Biochemist: The target is an Smr domain-containing protein from a Planctomycetota bacterium: MARGKQDRPWEAQLRVDLHGKNRETAIWATKQAVFDARRRGFTRLEVIVGRGLGTQDGKAILKPVVEKWLHGPEARAAGVRDAQPGPGGGTFRVSVTPPERTVGGS

The starting design is a 68-residue minibinder: NNLEIFLEYVEFLAKLLDNEKQRRLYALRFVKKNGITKKDVREGIRKAKRLGKTKLAKALEKVYAEMQ

Co-folded model of the target and the binder:
């Protein structure tokens, strides 16, 4: 019986695709996606980095760089509450803190 | 509308990053991506000053100086 998928499936409210970007641009795009998610009141951000695993020598550069940022102090200050690998290893499922309650959700 | 979002983004960057050059580069990328004009940024500066947001105004002035 497939019960878990109906209860609370994780679904991105916003996605950022980092395929093909260099490291600097990928981090920039991730920061902007976190800002955008928070401004819109979204809490579920999917960051698409590509797997990089076994495809080419330099290919894994985005995944570890983005992962490091997502778990670092800058990301926490930006509002990242948690970041977990998504299915298939080419994405991160990022939880973003909503705006402060005193702002009324605006 | 994009100008209001941009002003919020500049304030977000100020809370996030201590490096002024990096903040300015990110702001410039936002400006280019979202079609924010030099005139829009000048209006943003005036709005920030009117609201007493001196840090925001100064950050916007540096963005303005680097546009074009």
């Amino acid at each position: 019986m497939a019960r878990g998928k109906q209860d609370r499936p994780w679904e991105a409210q916003l996605r950022v695709d980092l395929h093909g970007k260099n490291r600097e641009t990928a981090i920039w795009a991730t920061k902007q996606a976190v800002f955008d998610a928070r401004r819109r009141g979204f809490t579920r951000l999917e960051v698409i980095v590509g797997r990089g695993l076994g495809t080419q020598d330099g290919k894994a550069i985005l995944k570890p760089v983005v992962e490091k940022w997502l778990h670092g102090p800058e990301a926490r200050a930006a509002g990242v509450r948690d970041a977990q690998p998504g299915p298939g290893g080419g994405t991160f499922r990022v939880s973003v803190t909503p705006p402060e309650r005193t702002v009324g959700g605006s | 509308n994009n100008l209001e979002i941009f002003l919020e983004y500049v304030e977000f960057l100020a809370k996030l990053l201590d490096n002024e050059k990096q903040r300015r580069l990110y702001a410039l990328r936002f400006v280019k991506k979202n079609g924010i004009t030099k005139k829009d940024v000048r209006e943003g500066i005036r709005k920030a000053k009117r609201l007493g947001k001196t840090k925001l105004a100064k950050a916007l002035e540096k963005v303005y100086a680097e546009m074009q």

Which part of the target concerns us?

Structural biologist: A helical surface with aromatic Trp28 and Phe35, small Ala29, Ala77 and Ala78, polar Thr25 and Gln32, and charged Glu24, Lys31, Arg39 and Glu74. Every structure and binding outcome here is computed, and none is measured.

Biochemist: The first mutant carries Tyr9Asn, in the binder's first helix. What does the tyrosine touch?

Structural biologist: The starting design has no reliable pose on the target, so I can't assign contacts. Predicted affinity falls, and the mutant's placement is just as uncertain.

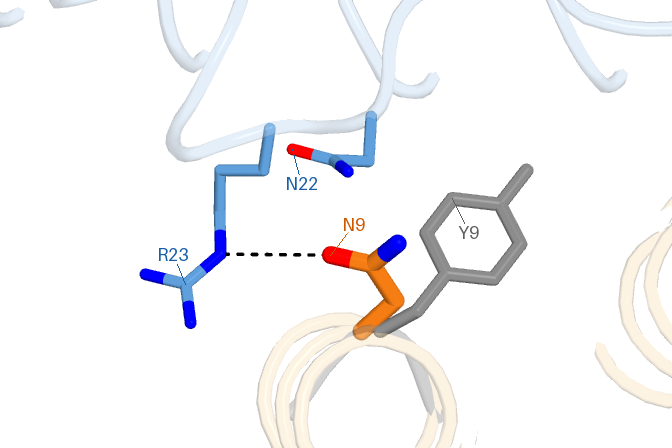
Tyr9Asn near target Asn22 and Arg23, with the old binder laid onto the new pose; close-ups show the old side chain in gray, the new in orange and target residues in blue. The close-ups each come from a single predicted structure, whose polar contacts are dashed; the text goes by what most predictions agree on, which may be fewer bonds.

Biochemist: What about Tyr9Phe with Phe12Leu, in that same helix?

Structural biologist: Neither old residue has a known partner. Predicted affinity falls, still without a settled pose. One edit removes a hydroxyl and the other a ring, and their effects can't be separated.

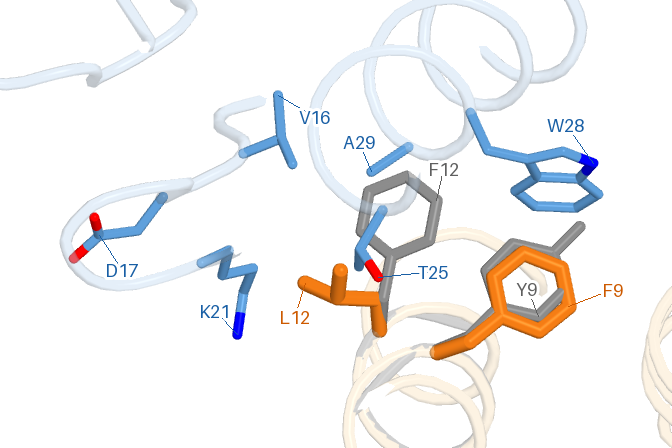
Tyr9Phe and Phe12Leu near target Lys21, Thr25 and Trp28, with the old binder laid onto the new pose.

Biochemist: And Tyr9Phe with Lys33Tyr, in the second helix?

Structural biologist: Lys33's contacts are unknown too. This pair lowers predicted affinity and leaves the pose unresolved. Both pairs share Tyr9Phe, but neither isolates it.

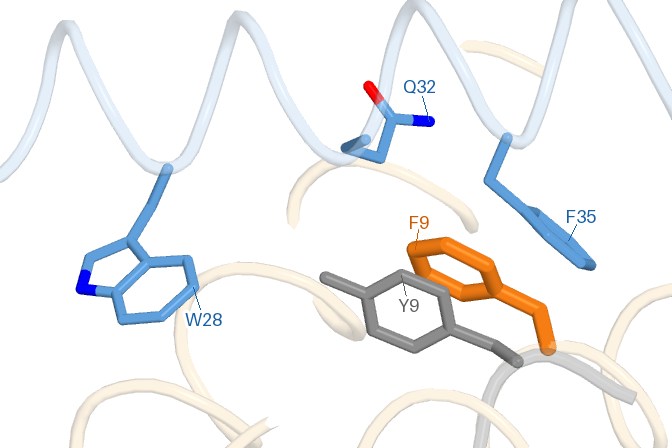
Tyr9Phe with target Trp28, Gln32 and Phe35.

Biochemist: Phe12Met alone, trading that ring for a flexible hydrophobic chain?

Structural biologist: Predicted affinity falls. The ring may offer something that hydrophobicity alone doesn't, but I have no dependable contacts to check that against.

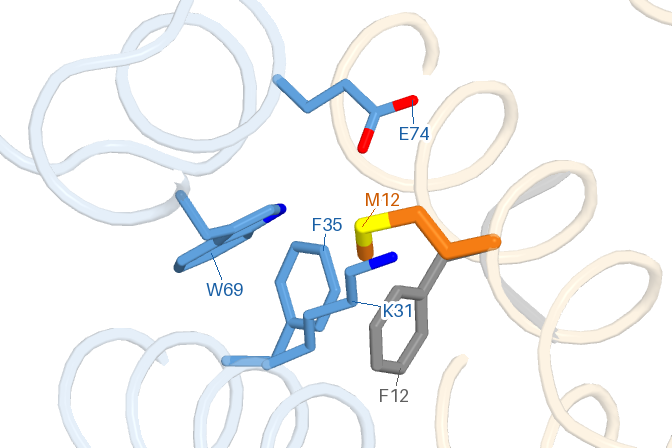
Phe12Met near target Lys31, Phe35, Trp69 and Glu74, with the old binder laid onto the new pose.

Biochemist: Asn34His, in the second helix?

Structural biologist: That swaps one polar residue, with no assignable partner, for another. Predicted affinity stays about level and the pose stays uncertain, so the starting design remains the incumbent, our best so far.

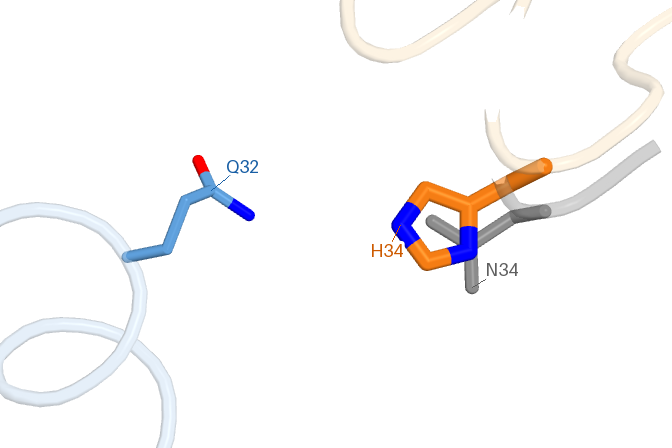
Asn34His with target Gln32.

Biochemist: Leu3Tyr, near the binder's amino terminus?

Structural biologist: I can't say what the leucine touches. With tyrosine there, predicted affinity falls, and no trustworthy pose emerges to explain why.

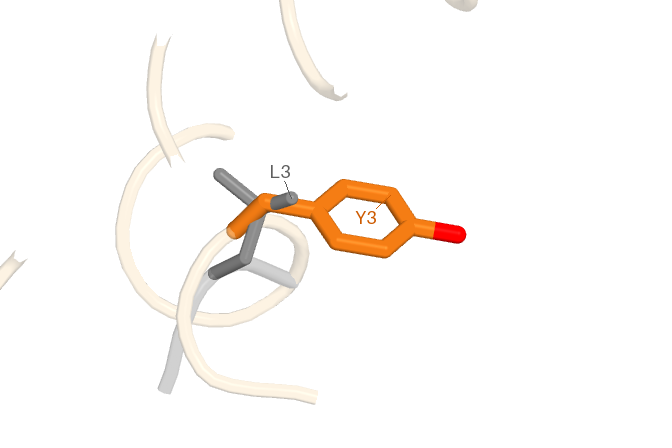
Leu3Tyr, with the old binder laid onto the new pose and no target residue close enough to draw.

Biochemist: Phe30Tyr adds a hydroxyl in the second helix. What does that do?

Structural biologist: Phe30 has no established contacts. Predicted affinity rises, and this mutant becomes the incumbent. There is now a credible pose, with Tyr30 against the target's Gln32. A ring with a polar tip may suit that amide neighbour, although no hydrogen bond between them is predicted.

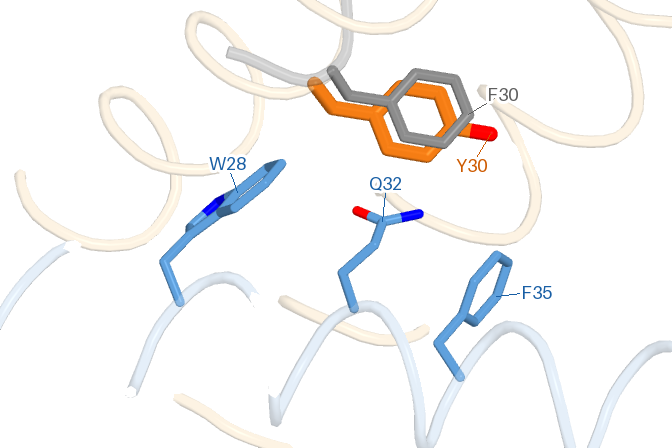
Phe30Tyr with target Trp28, Gln32 and Phe35.

Biochemist: Suppose Tyr9Asn is made in this incumbent.

Structural biologist: Here Tyr9 rests on the target's Phe35. Predicted affinity falls sharply, and the pose becomes unreliable. A short amide probably can't replace the broad surface that one aromatic ring offers another.

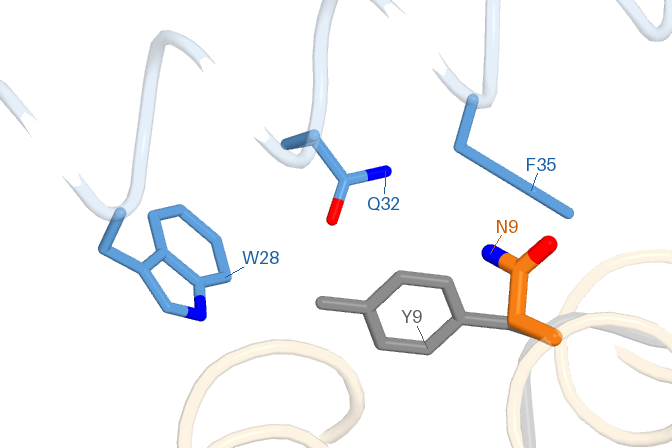
Tyr9Asn with target Trp28, Gln32 and Phe35, the mutant laid onto the earlier design's pose.

Biochemist: And Tyr9Asn together with Arg29Phe?

Structural biologist: Besides Tyr9's contact with Phe35, that involves Arg29 in the binder's second helix, which lies on the target's Trp28 and forms a salt bridge with Glu24. The fall in predicted affinity is large, with no convincing pose. Tyr9Asn does that by itself, so we learn little about position 29.

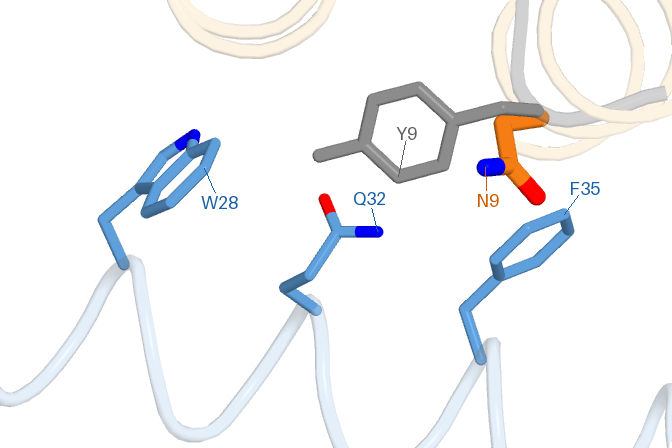
Tyr9Asn with target Trp28, Gln32 and Phe35, the double mutant laid onto the earlier design's pose.

Biochemist: Tyr26Phe, also in the second helix?

Structural biologist: Tyr26 sits against the target's Trp28 and Lys31, and hydrogen-bonds to that lysine. Predicted affinity falls steeply, and the binder loses its defined placement. Only the hydroxyl is missing, so I infer that Lys31 needs a polar partner here.

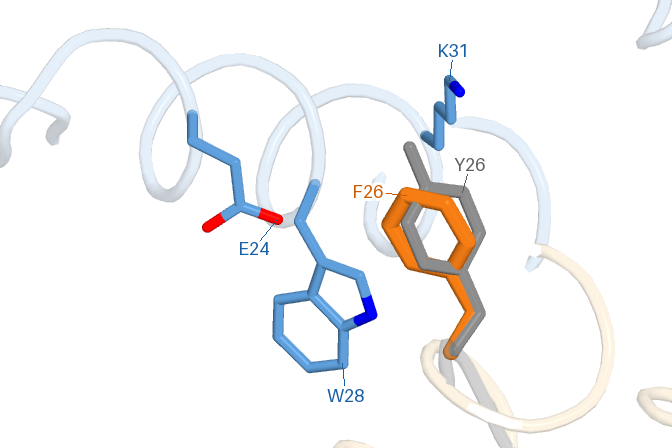
Tyr26Phe with target Glu24, Trp28 and Lys31, the mutant laid onto the earlier design's pose.

Biochemist: What does Arg29Phe do by itself?

Structural biologist: It replaces the arginine that touches Trp28 and pairs with Glu24. Predicted affinity falls, and the pose is doubtful. Phenylalanine can't form that salt bridge, which may be helping to hold this incumbent in place.

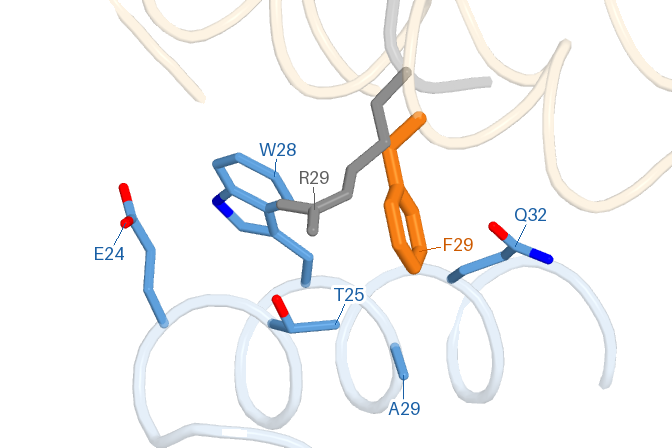
Arg29Phe with target Glu24, Thr25, Trp28, Ala29 and Gln32.

Biochemist: Back in the first helix, Ile5Val with Phe12Glu?

Structural biologist: Ile5 meets the target's Phe35 and Arg39, while Phe12 meets Phe35 and Ala78. Together the edits bring a large fall in predicted affinity, and no firm pose survives. Valine has less reach, and glutamate would put charge against a nonpolar patch. Either could be responsible.

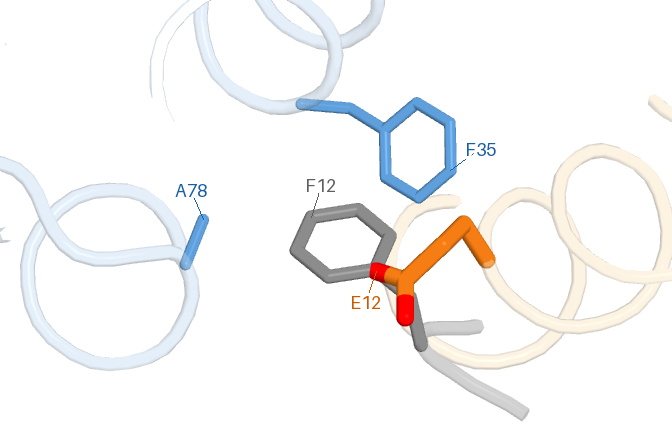
Phe12Glu with target Phe35 and Ala78.

Biochemist: Glu8Asp, which shortens an acid in that helix?

Structural biologist: Glu8 leans on the target's Phe35 and makes a salt bridge to Arg39. Predicted affinity hardly moves. Aspartate keeps both interactions, perhaps because the long arginine can adjust to it. The incumbent keeps Glu8.

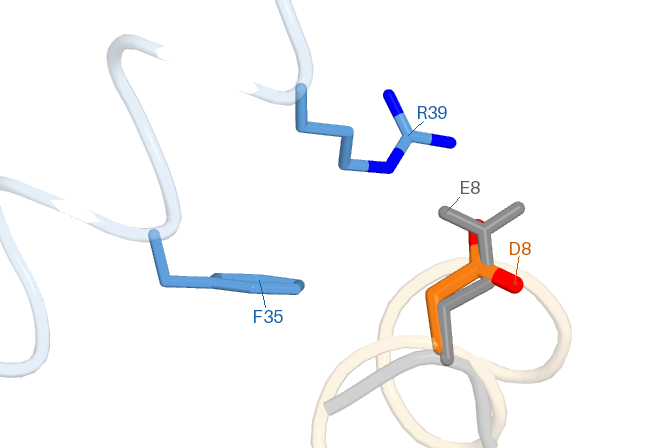
Glu8Asp with target Phe35 and Arg39.

Biochemist: Leu17Ser, in the loop after the first helix?

Structural biologist: Leu17 presses against the target's Glu74. Predicted affinity rises, so Ser17 is carried forward. The serine only grazes Glu74, and a small polar residue may be more comfortable than leucine beside an acid. The other changes don't explain the gain: binder Leu16, Tyr30 and Lys33 lose contact with Ala77, Gln32 and Trp28 respectively, and binder Lys15 comes close to the target's like-charged Arg38.

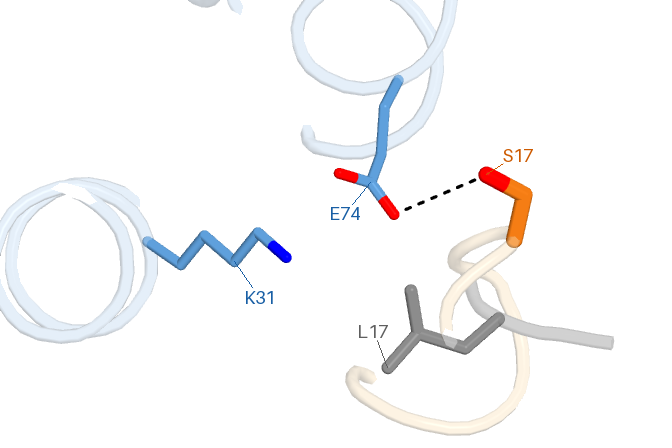
Leu17Ser with target Lys31 and Glu74.

Biochemist: What happens with Tyr26Asp?

Structural biologist: Tyr26 still touches Trp28 and hydrogen-bonds to Lys31. Predicted affinity rises, giving a new incumbent. Asp26 forms a salt bridge with Lys31, stays against Trp28 and adds a backbone hydrogen bond to it. Taken with Tyr26Phe, this suggests that a partner for the lysine matters more than a ring.

Elsewhere, binder Tyr9 gains a hydrogen bond to Trp28 but leaves Gln32, and Leu16 leaves Glu74. Tyr30 returns to Gln32, and Lys33 to Trp28.

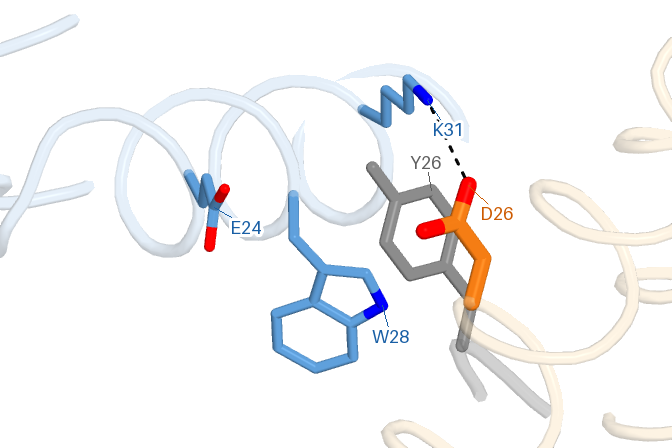
Tyr26Asp with target Glu24, Trp28 and Lys31.

Biochemist: Ile5Leu, the same atoms differently branched?

Structural biologist: Ile5 spans the target's Phe35 and Arg39. Predicted affinity falls a long way. Leucine keeps Arg39 but loses Phe35, so isoleucine's branch near the backbone probably puts carbon just where that ring can meet it.

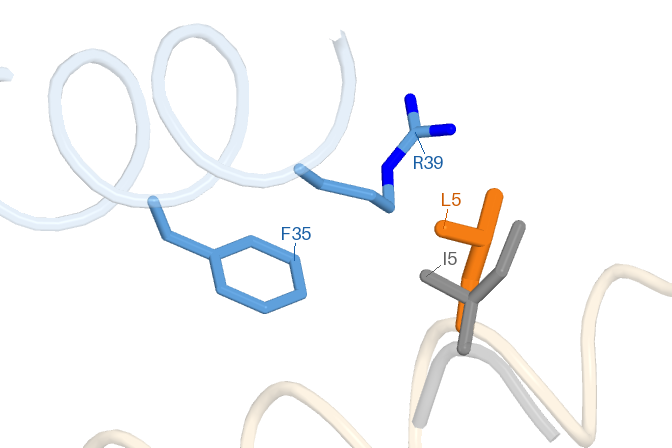
Ile5Leu with target Phe35 and Arg39.

Biochemist: Leu25Lys with Arg29Phe, a turn apart in the second helix?

Structural biologist: Leu25 has no consistent target contact, and in this incumbent Arg29 touches Trp28 without its earlier salt bridge. Predicted affinity rises, and both edits are kept. Lys25 lies along Trp28, while Phe29 spreads over Thr25, Trp28, Ala29 and Gln32. Binder Tyr9 regains Gln32, although Trp28 loses its hydrogen bonds with Tyr9 and Asp26 and its contact with Lys33.

Biochemist: Yet Arg29Phe alone lowered predicted affinity earlier.

Structural biologist: In a different background, where it cost a salt bridge. With that bridge already gone, the ring's broader packing may come cheaply. Lysine's long chain also suits a tryptophan face, so I can't credit either edit alone.

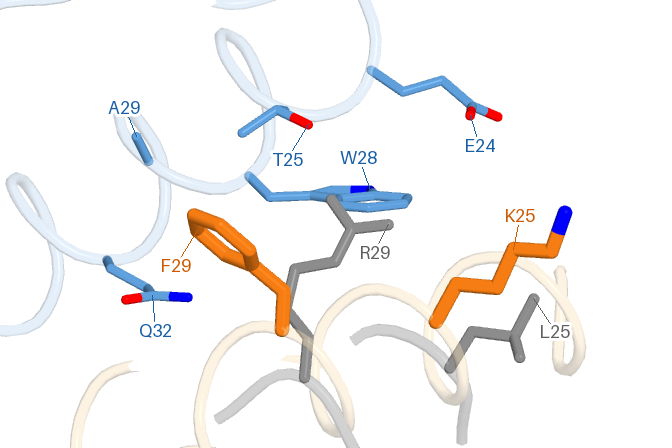
Leu25Lys and Arg29Phe with target Glu24, Thr25, Trp28, Ala29 and Gln32.

Biochemist: Then Phe29Tyr, putting a hydroxyl on that ring?

Structural biologist: Phe29 covers the patch from Thr25 to Gln32 I just described. Predicted affinity is essentially unchanged, and phenylalanine stays. Tyrosine keeps Thr25, Trp28 and Ala29 and hydrogen-bonds to the target's Lys21, but gives up Gln32. The gain and loss may cancel.

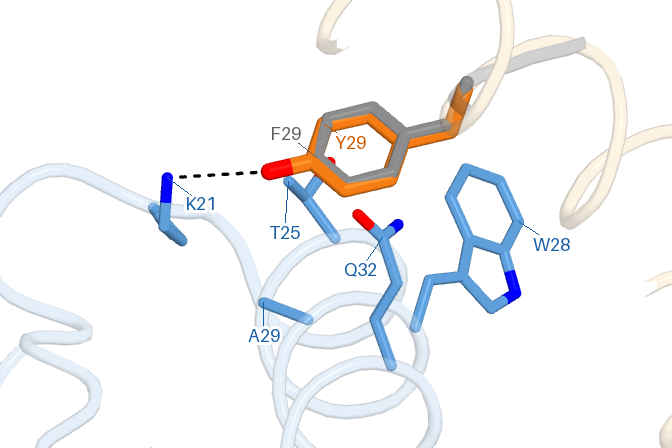
Phe29Tyr with target Lys21, Thr25, Trp28, Ala29 and Gln32.

Biochemist: Leu16Trp, at the end of the first helix?

Structural biologist: Leu16 nestles against the target's Lys31, Ala77 and Ala78. Predicted affinity falls heavily. Tryptophan keeps Ala77 and picks up Glu74, but loses Lys31 and Ala78, while binder Asp26 gains hydrogen bonds to Gln32. The indole is probably too bulky for leucine's niche and shifts the binder.

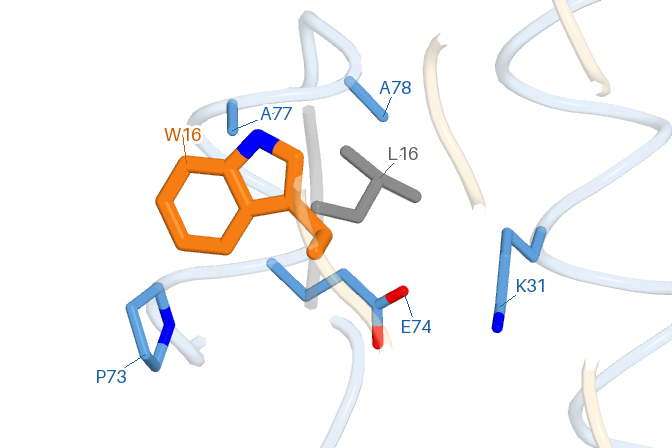
Leu16Trp with target Lys31, Pro73, Glu74, Ala77 and Ala78.

Biochemist: Which design comes out best overall?

Structural biologist: The one carrying Leu17Ser, Leu25Lys, Tyr26Asp, Arg29Phe and Phe30Tyr. Its predicted affinity is far above the starting design's, and its interface is modelled with confidence. Its sequence is: NNLEIFLEYVEFLAKLSDNEKQRRKDALFYVKKNGITKKDVREGIRKAKRLGKTKLAKALEKVYAEMQ

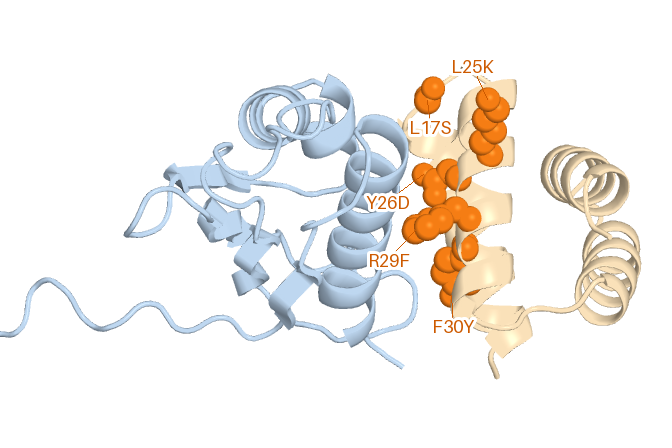
The whole final complex, with the target in pale blue, the binder in pale orange and side chains that differ from the start as orange spheres.

Biochemist: So what does this target want from a binder?

Structural biologist: The predictions favor covering Phe35 with one helix and Trp28 with the other. In the binder's first helix, Ile5, Glu8, Tyr9 and Phe12 gather around Phe35. That calls for isoleucine's shape at 5 and apparently aromatic rings at 9 and 12, while either acid serves at 8. Leucine fits at 16, against Lys31, Ala77 and Ala78, followed by a small polar residue at 17.

In the second helix, they favor a polar partner for Lys31 at binder position 26, preferably aspartate, and tyrosine at 30 against Gln32. With Ser17 and Asp26 present, they favor Lys25 together with phenylalanine or tyrosine at 29 over Trp28. Binder Gln22 adds a hydrogen bond to Glu24, though no mutant tests it.

Biochemist: And what should be avoided?

Structural biologist: The predictions disfavor leucine at 5, asparagine at 9, tryptophan at 16 and phenylalanine at 26, as well as shortening 5 while charging 12. They also argue for checking what an arginine at 29 pairs with before replacing it.